A tryptophan on a loop marks one side of this site, beside a stretch of mostly hydrophobic strands and a helix. It belongs to a receptor-type tyrosine-protein phosphatase epsilon-like protein from the common wombat, and the binder facing it is an 89-residue helical minibinder. All structures here are computed, so every effect on binding is a prediction, not a measurement.

Target: MREWFRIQLSPFSLKGYRQKDYFIATQGPLPHTVEDFWRMVWEWKCHTTVMLTEVQEREQEKCFQYWPADGSVTHGEINIEIKSDTISEAISVRDFLVTFNQEKSRPVRQFHFHGWPEIGIPAEGKGMIDLIAAVQKQQQQTGNHPITVHCR

Starting binder: MDRIQRIMVDNMGRQFKRYAKKGDQLAMLVVVIMFMFFEDVYKLYKAGKITKKELIKALRAIDKAFKRVMKEELGYDVNDDEFDRRLRQ

Computed backbone of the complex, before any changes:
Amino acid sequence: MREWFRIQLSPFSLKGYRQKDYFIATQGPLPHTVEDFWRMVWEWKCHTTVMLTEVQEREQEKCFQYWPADGSVTHGEINIEIKSDTISEAISVRDFLVTFNQEKSRPVRQFHFHGWPEIGIPAEGKGMIDLIAAVQKQQQQTGNHPITVHCR
Amino acid sequence: MDRIQRIMVDNMGRQFKRYAKKGDQLAMLVVVIMFMFFEDVYKLYKAGKITKKELIKALRAIDKAFKRVMKEELGYDVNDDEFDRRLRQ
């Protein structure tokens, strides 16, 4: 992975606000960086990945398909098994079981948004608002773990 | 949509369009993350857990942190006062 950074925007002085963990912003995996991507997800204990791009559009590759369409794939020491793939017009949701070597597997959910880079005005950006709501719901259900967000 | 939520959303849209025009995907991604924090504190306000004044203070703090991240990680000087101006009205 050539570039990633942590993002923490929680307000320090807000009474009663539980400080959330951070987001990891990164570019989309490429064939030569996919192992580093999954290692990052594992090492930072991410349970959620947000994908804001497509694999390919108009003959140009935007992001490597870093997950298996069915069954499993291994990248380095990390095995990724797809457990479900719910395709929809705005957001596809994929559940993975991610295993590093002989350690206990972890579930990772991917939210794949198909409207990027649509202009995100809320009256016209309902898909983005729906994505944000789904990610927040996932975070409430799985605990306060870092979230990986990537573009192309 | 109430007035504060519209101000939040208009800010997201304005920032998103700015970096979409530049073709900077990472900057656009940081804008989305900023809005996730906005929505988080807005939910507390709608649930009655914080006051309107506390919400506005939190939104301004998130905006300041956003500007810091944009400068430090991506090199952008975000000189947009519209969000603060509308929140003070």

Each candidate mutates the running best binder and is compared with it.

Q: Binder G13, in helix 1, has no steady target contact. What is the impact of G13->F on binding strength?

A: Predicted binding is essentially unaffected. The new ring rests on target G125, but that apparently adds little, and the starting design stays.

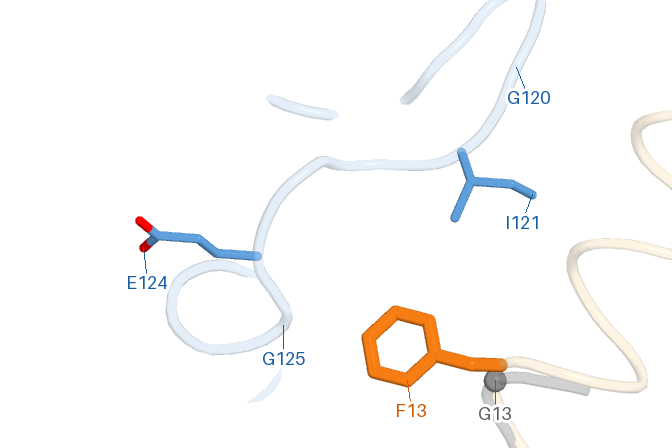
G13->F near target E124 and G125, with the old side chain gray, the new one orange and target residues blue. Here and below, any dashes link polar atoms that lie close in one sampled model; the text follows the consensus of the predictions, so the two can differ.

Q: Binder M12, also in helix 1, only grazes target M128. Does M12->N raise, lower or preserve binding?

A: It lowers predicted binding sharply and is dropped. Asparagine finds no steady partner, the pose shifts, and distant contacts with target L14 and C151 disappear. The long, nonpolar methionine may help seat the binder more than its light contact suggests.

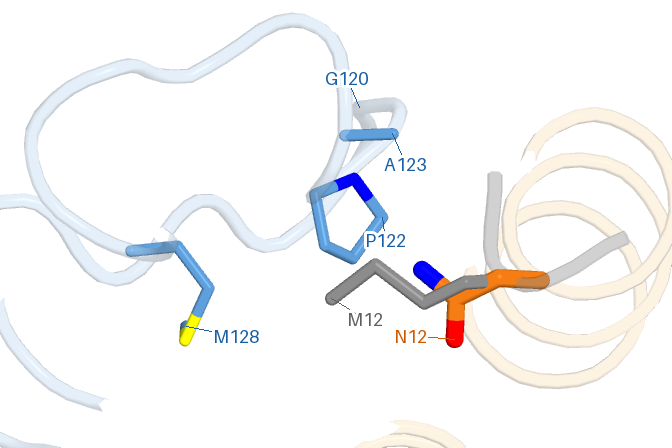
M12->N with target P122, A123 and M128.

Q: Binder A61, in helix 3, lies against target P11. Is A61->G one to keep, cut or shrug at?

A: Shrug; modelled binding is flat, so alanine stays. Glycine loses the P11 contact, which was probably worth little.

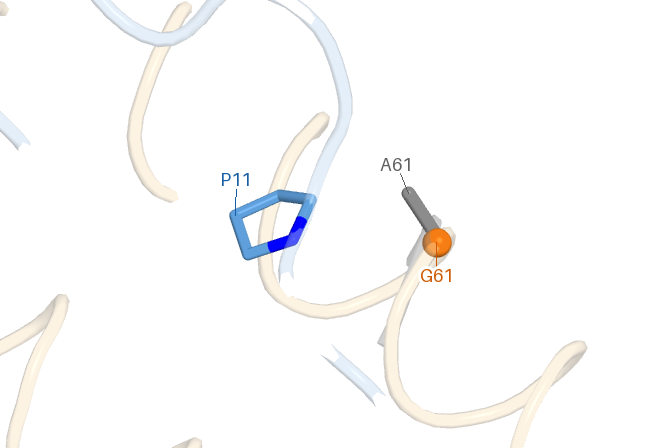
A61->G beside target P11.

Q: Binder E73, in helix 3, leans on target F5. Can E73->M be regarded as beneficial?

A: No, it is predicted to be detrimental and is discarded. Methionine touches target F5 and I7, but binder V30 loses both. It may be displacing a neighbor from that patch.

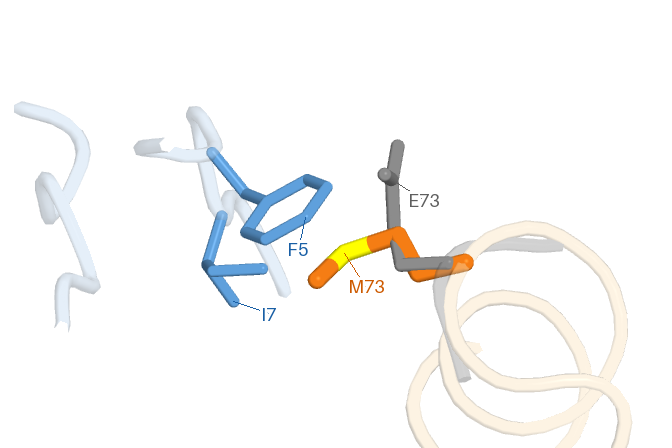
E73->M with target F5 and I7.

Q: Binder F16, in helix 1, meets target W116, while F37, in helix 2, covers target L9, S10 and F23. What does F16->Y/F37->D do to binding strength?

A: Predicted binding strength increases, making this the running best. Y16 keeps W116 and adds target P122, while D37 trades nonpolar packing for a salt bridge with target K20. Preserving the ring and pairing a charge are both plausible benefits, but neither mutation is tested alone.

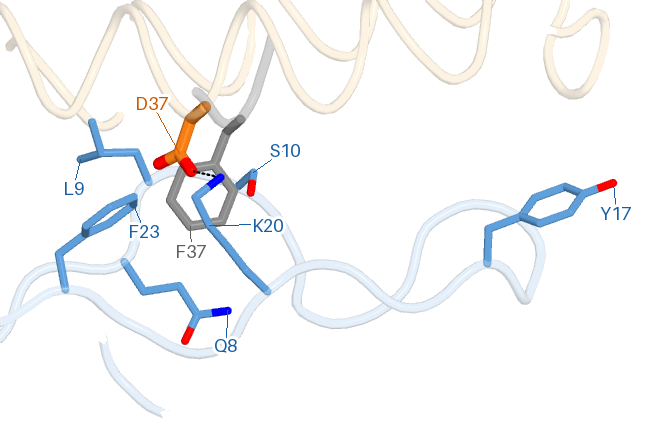
F37->D among target L9, S10, K20 and F23.

Q: Binder K49, in a loop, touches target Y17, and E73 now pairs with target R2 as well as touching F5. Does K49->Y/E73->P raise, lower or preserve binding?

A: It lowers computed binding, so neither mutation stays. Both new residues lack steady contacts, and binder V30 loses target F5. Proline may disturb helix 3, though the tyrosine could share the blame.

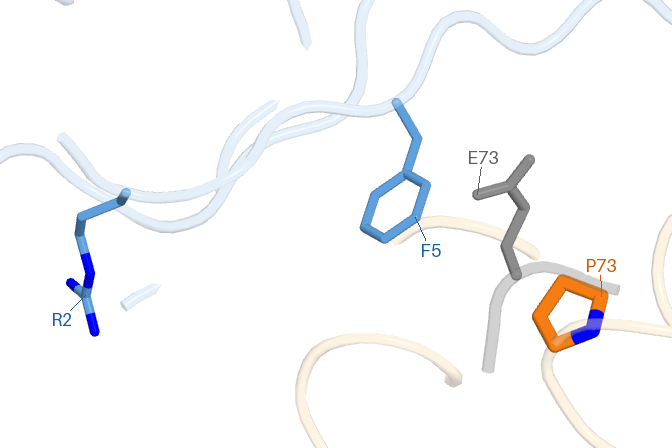
E73->P with target R2 and F5.

Q: Binder K43, in helix 2, brushes target Q136 and Q140. What is the call on K43->N?

A: Indifferent; predicted binding is flat and lysine remains. Asparagine forms a hydrogen bond with Q136, which may be little better than the bonds it would make with water.

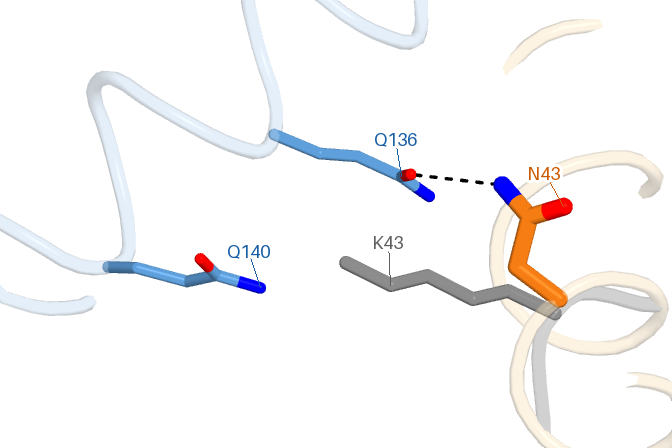
K43->N near target Q136 and Q140.

Q: Binder Q5, in helix 1, skims target I129, and I33, in helix 2, nestles against target I7, F23 and V149. Is Q5->M/I33->D beneficial?

A: No, the prediction is that it hurts, and it is set aside. M5 has no steady contact and D33 touches only target L9. The pose shifts, and binder Y16 leaves target W116. A charge in that hydrophobic patch is the likelier culprit, although the pair cannot be separated.

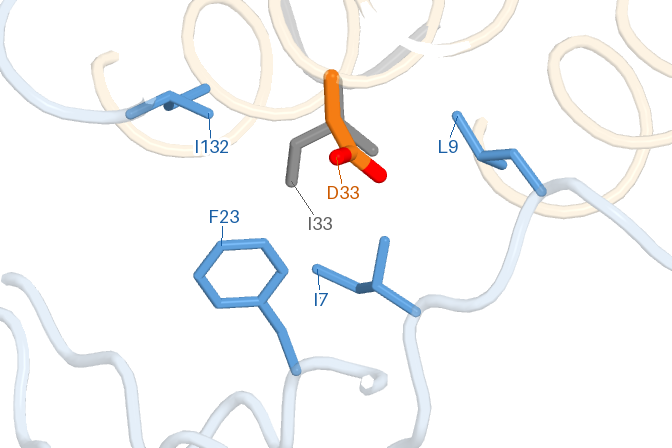
I33->D with target I7, L9 and F23, the old binder laid onto the new pose.

Q: Binder K49 rests on target Y17 from its loop. What impact does K49->V have?

A: Modelled binding strength hardly changes, and the running best stands. Valine gives up Y17 and just reaches target K15, suggesting that this lysine's contact is dispensable.

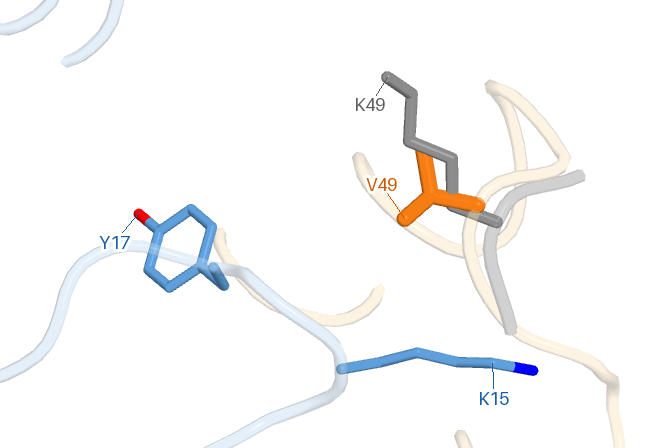
K49->V with target K15 and Y17.

Q: Binder R6, in helix 1, lightly touches target A123 and E124, while V69, in helix 3, sits on target L9. Does R6->T/V69->A raise, lower or preserve binding?

A: It preserves predicted binding and is not adopted. T6 has no steady contact, A69 scarcely reaches L9, and binder I33 loses target V149. Both mutated positions seem peripheral.

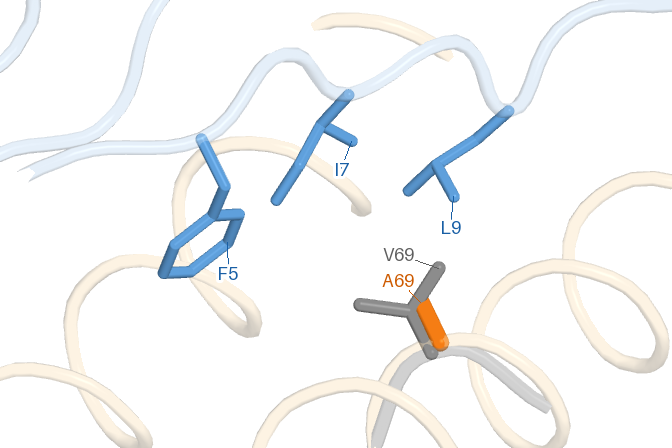
V69->A near target F5, I7 and L9.

Q: Binder L44, in helix 2, and K49, in the next loop, both contact target Y17. Keep, cut or indifferent on L44->K/K49->R?

A: Cut; computed binding worsens. K44 still meets Y17, R49 has no steady partner, and binder D40 loses its hydrogen bond to target Q136. Since position 49 tolerated valine, suspicion leans toward replacing leucine with a charge, but arginine is not cleared.

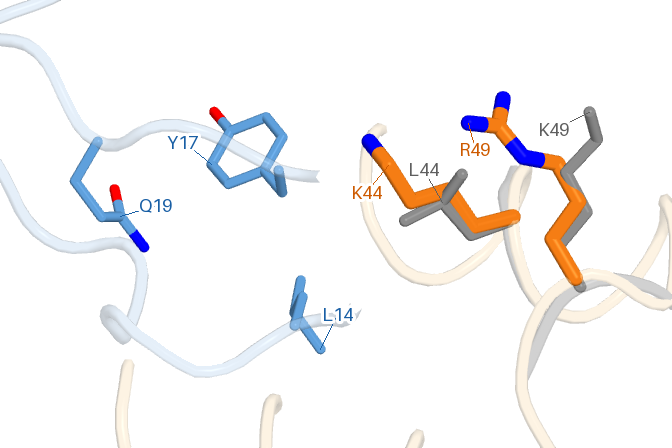
L44->K/K49->R with target L14, Y17 and Q19.

Q: Binder D37 forms a salt bridge with target K20, and I50, in the loop, has no steady contact. Does D37->W/I50->E benefit engagement of the target?

A: No, it is predicted to be inconsequential, so D37 and I50 stay. W37 spreads over target I7, Q8, L9 and F23, while E50 meets target L14 and hydrogen bonds to the K15 backbone. These gains may simply offset the lost salt bridges, from binder D37 to K20 and binder E73 to target R2.

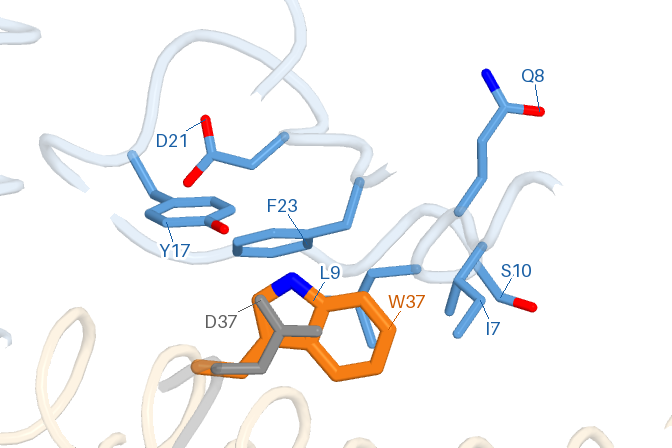
D37->W among target I7, Q8, L9 and F23.

Q: Binder A65, in helix 3, sits against target L9. How does A65->I affect binding strength?

A: Predicted binding strength decreases, and alanine is retained. Isoleucine still touches L9, but binder I62 no longer does. The branched side chain probably crowds a spot that a methyl group fills well.

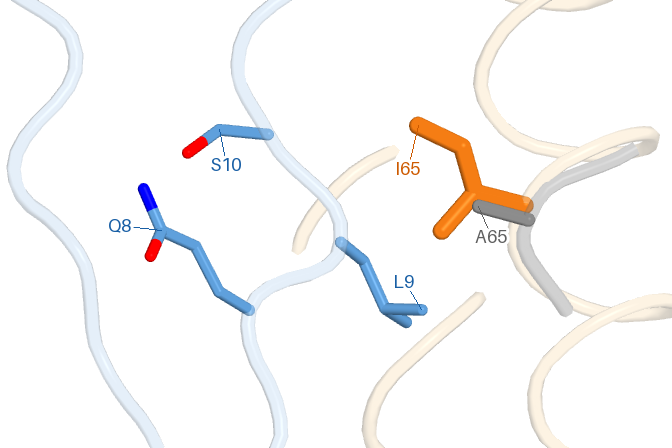
A65->I beside target Q8, L9 and S10.

Q: Binder E73 still touches target F5 and pairs with target R2. Does E73->R raise, lower or preserve binding?

A: It raises predicted binding and joins the running best. Arginine keeps F5 but loses the salt bridge, while binder K43 settles against target Q136. The contacts do not really explain the gain. Given methionine's result, a long side chain with a water-friendly tip may suit this position.

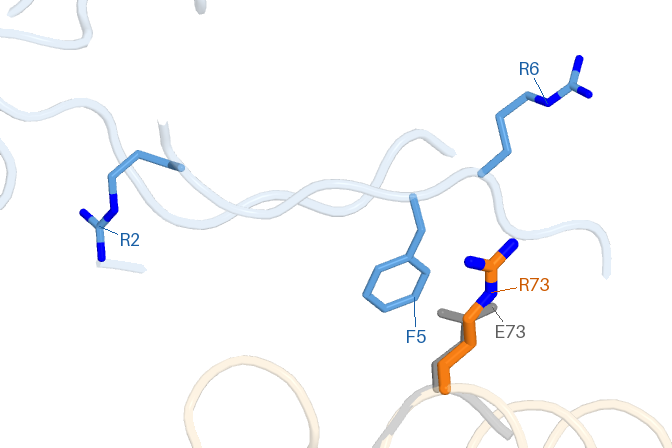
E73->R with target R2, F5 and R6.

Q: Binder L29, in helix 2, presses on target A25, L52, V149 and H150. What is the call on L29->A?

A: Keep; modelled binding improves, giving a new running best. Alanine touches only V149, and binder Y16 loses target P117. However, binder M12 gains target W116, binder L26 gains target F5, and binder Q25 hydrogen bonds to the backbone of target R152. Removing bulk probably lets these neighbors settle in.

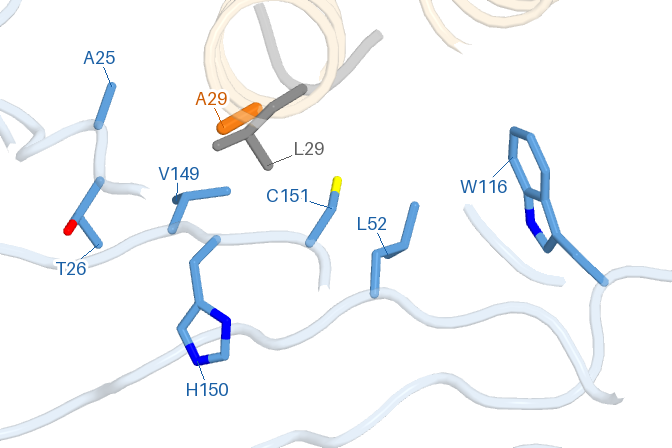
L29->A among target A25, L52, V149 and H150.

Q: Binder K17, in helix 1, currently has no steady contact, while L26, in helix 2, covers target F5, A25 and T26. Can K17->Y/L26->S be regarded as beneficial?

A: No, it is expected to be detrimental and is left out. Y17 reaches target I119 and G120, but S26 merely brushes target Q27. Losing leucine's packing likely outweighs the tyrosine's gain, though they are only tested together.

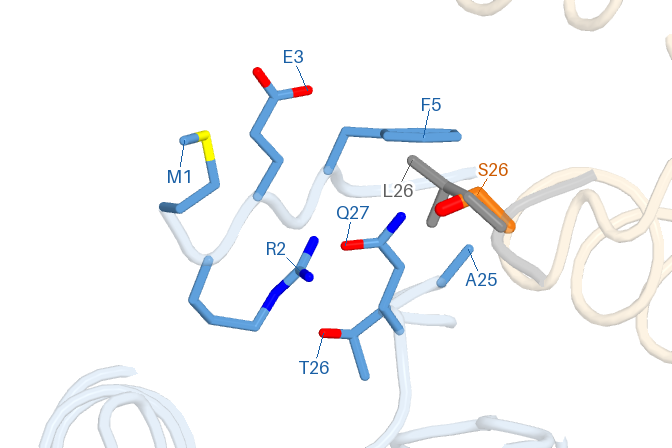
L26->S with target F5, A25, T26 and Q27.

The best design overall carries F16->Y/L29->A/F37->D/E73->R. It is predicted to bind far better than the start, with a confidently modelled interface.

Final binder: MDRIQRIMVDNMGRQYKRYAKKGDQLAMAVVVIMFMDFEDVYKLYKAGKITKKELIKALRAIDKAFKRVMKERLGYDVNDDEFDRRLRQ

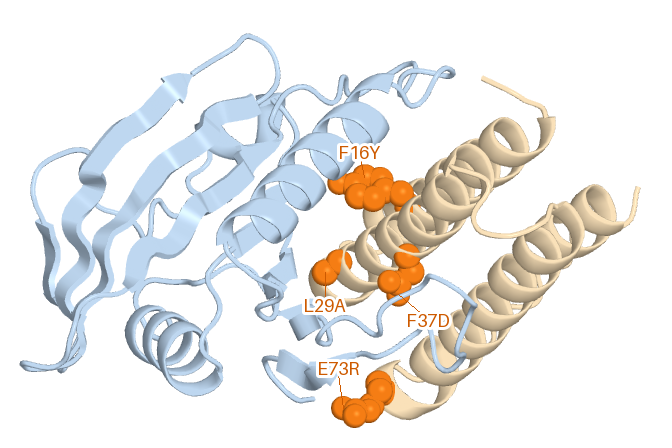
The final complex, target pale blue and binder pale orange, with side chains that differ from the start as orange spheres.

For this target, the predictions favor a nonpolar face on binder helix 2. Binder L26, V30 and I33 cover the strands around target F5, I7, F23, A25 and V149, while binder F35 and M36 meet the target helix around I132. At target W116, the best design places a methionine at binder position 12 and an aromatic ring at 16.

Small side chains are favored at binder positions 29 and 65, facing target V149 and L9, and arginine is the best residue tried at 73, against target F5. Binder D37 and D40 pair with target K20, although a tryptophan at 37 does about as well when accompanied by glutamate at 50. Binder positions 13, 43, 49 and 61 tolerate the single changes tried.

The predictions argue against asparagine at binder position 12, extra bulk at 65 and methionine at 73. Less certainly, because these came in pairs, they discourage polar or charged replacements at 26, 33 and 44, and proline at 73. Throughout, they favor side chains that leave their neighbors room to fit over those that simply touch more of the target.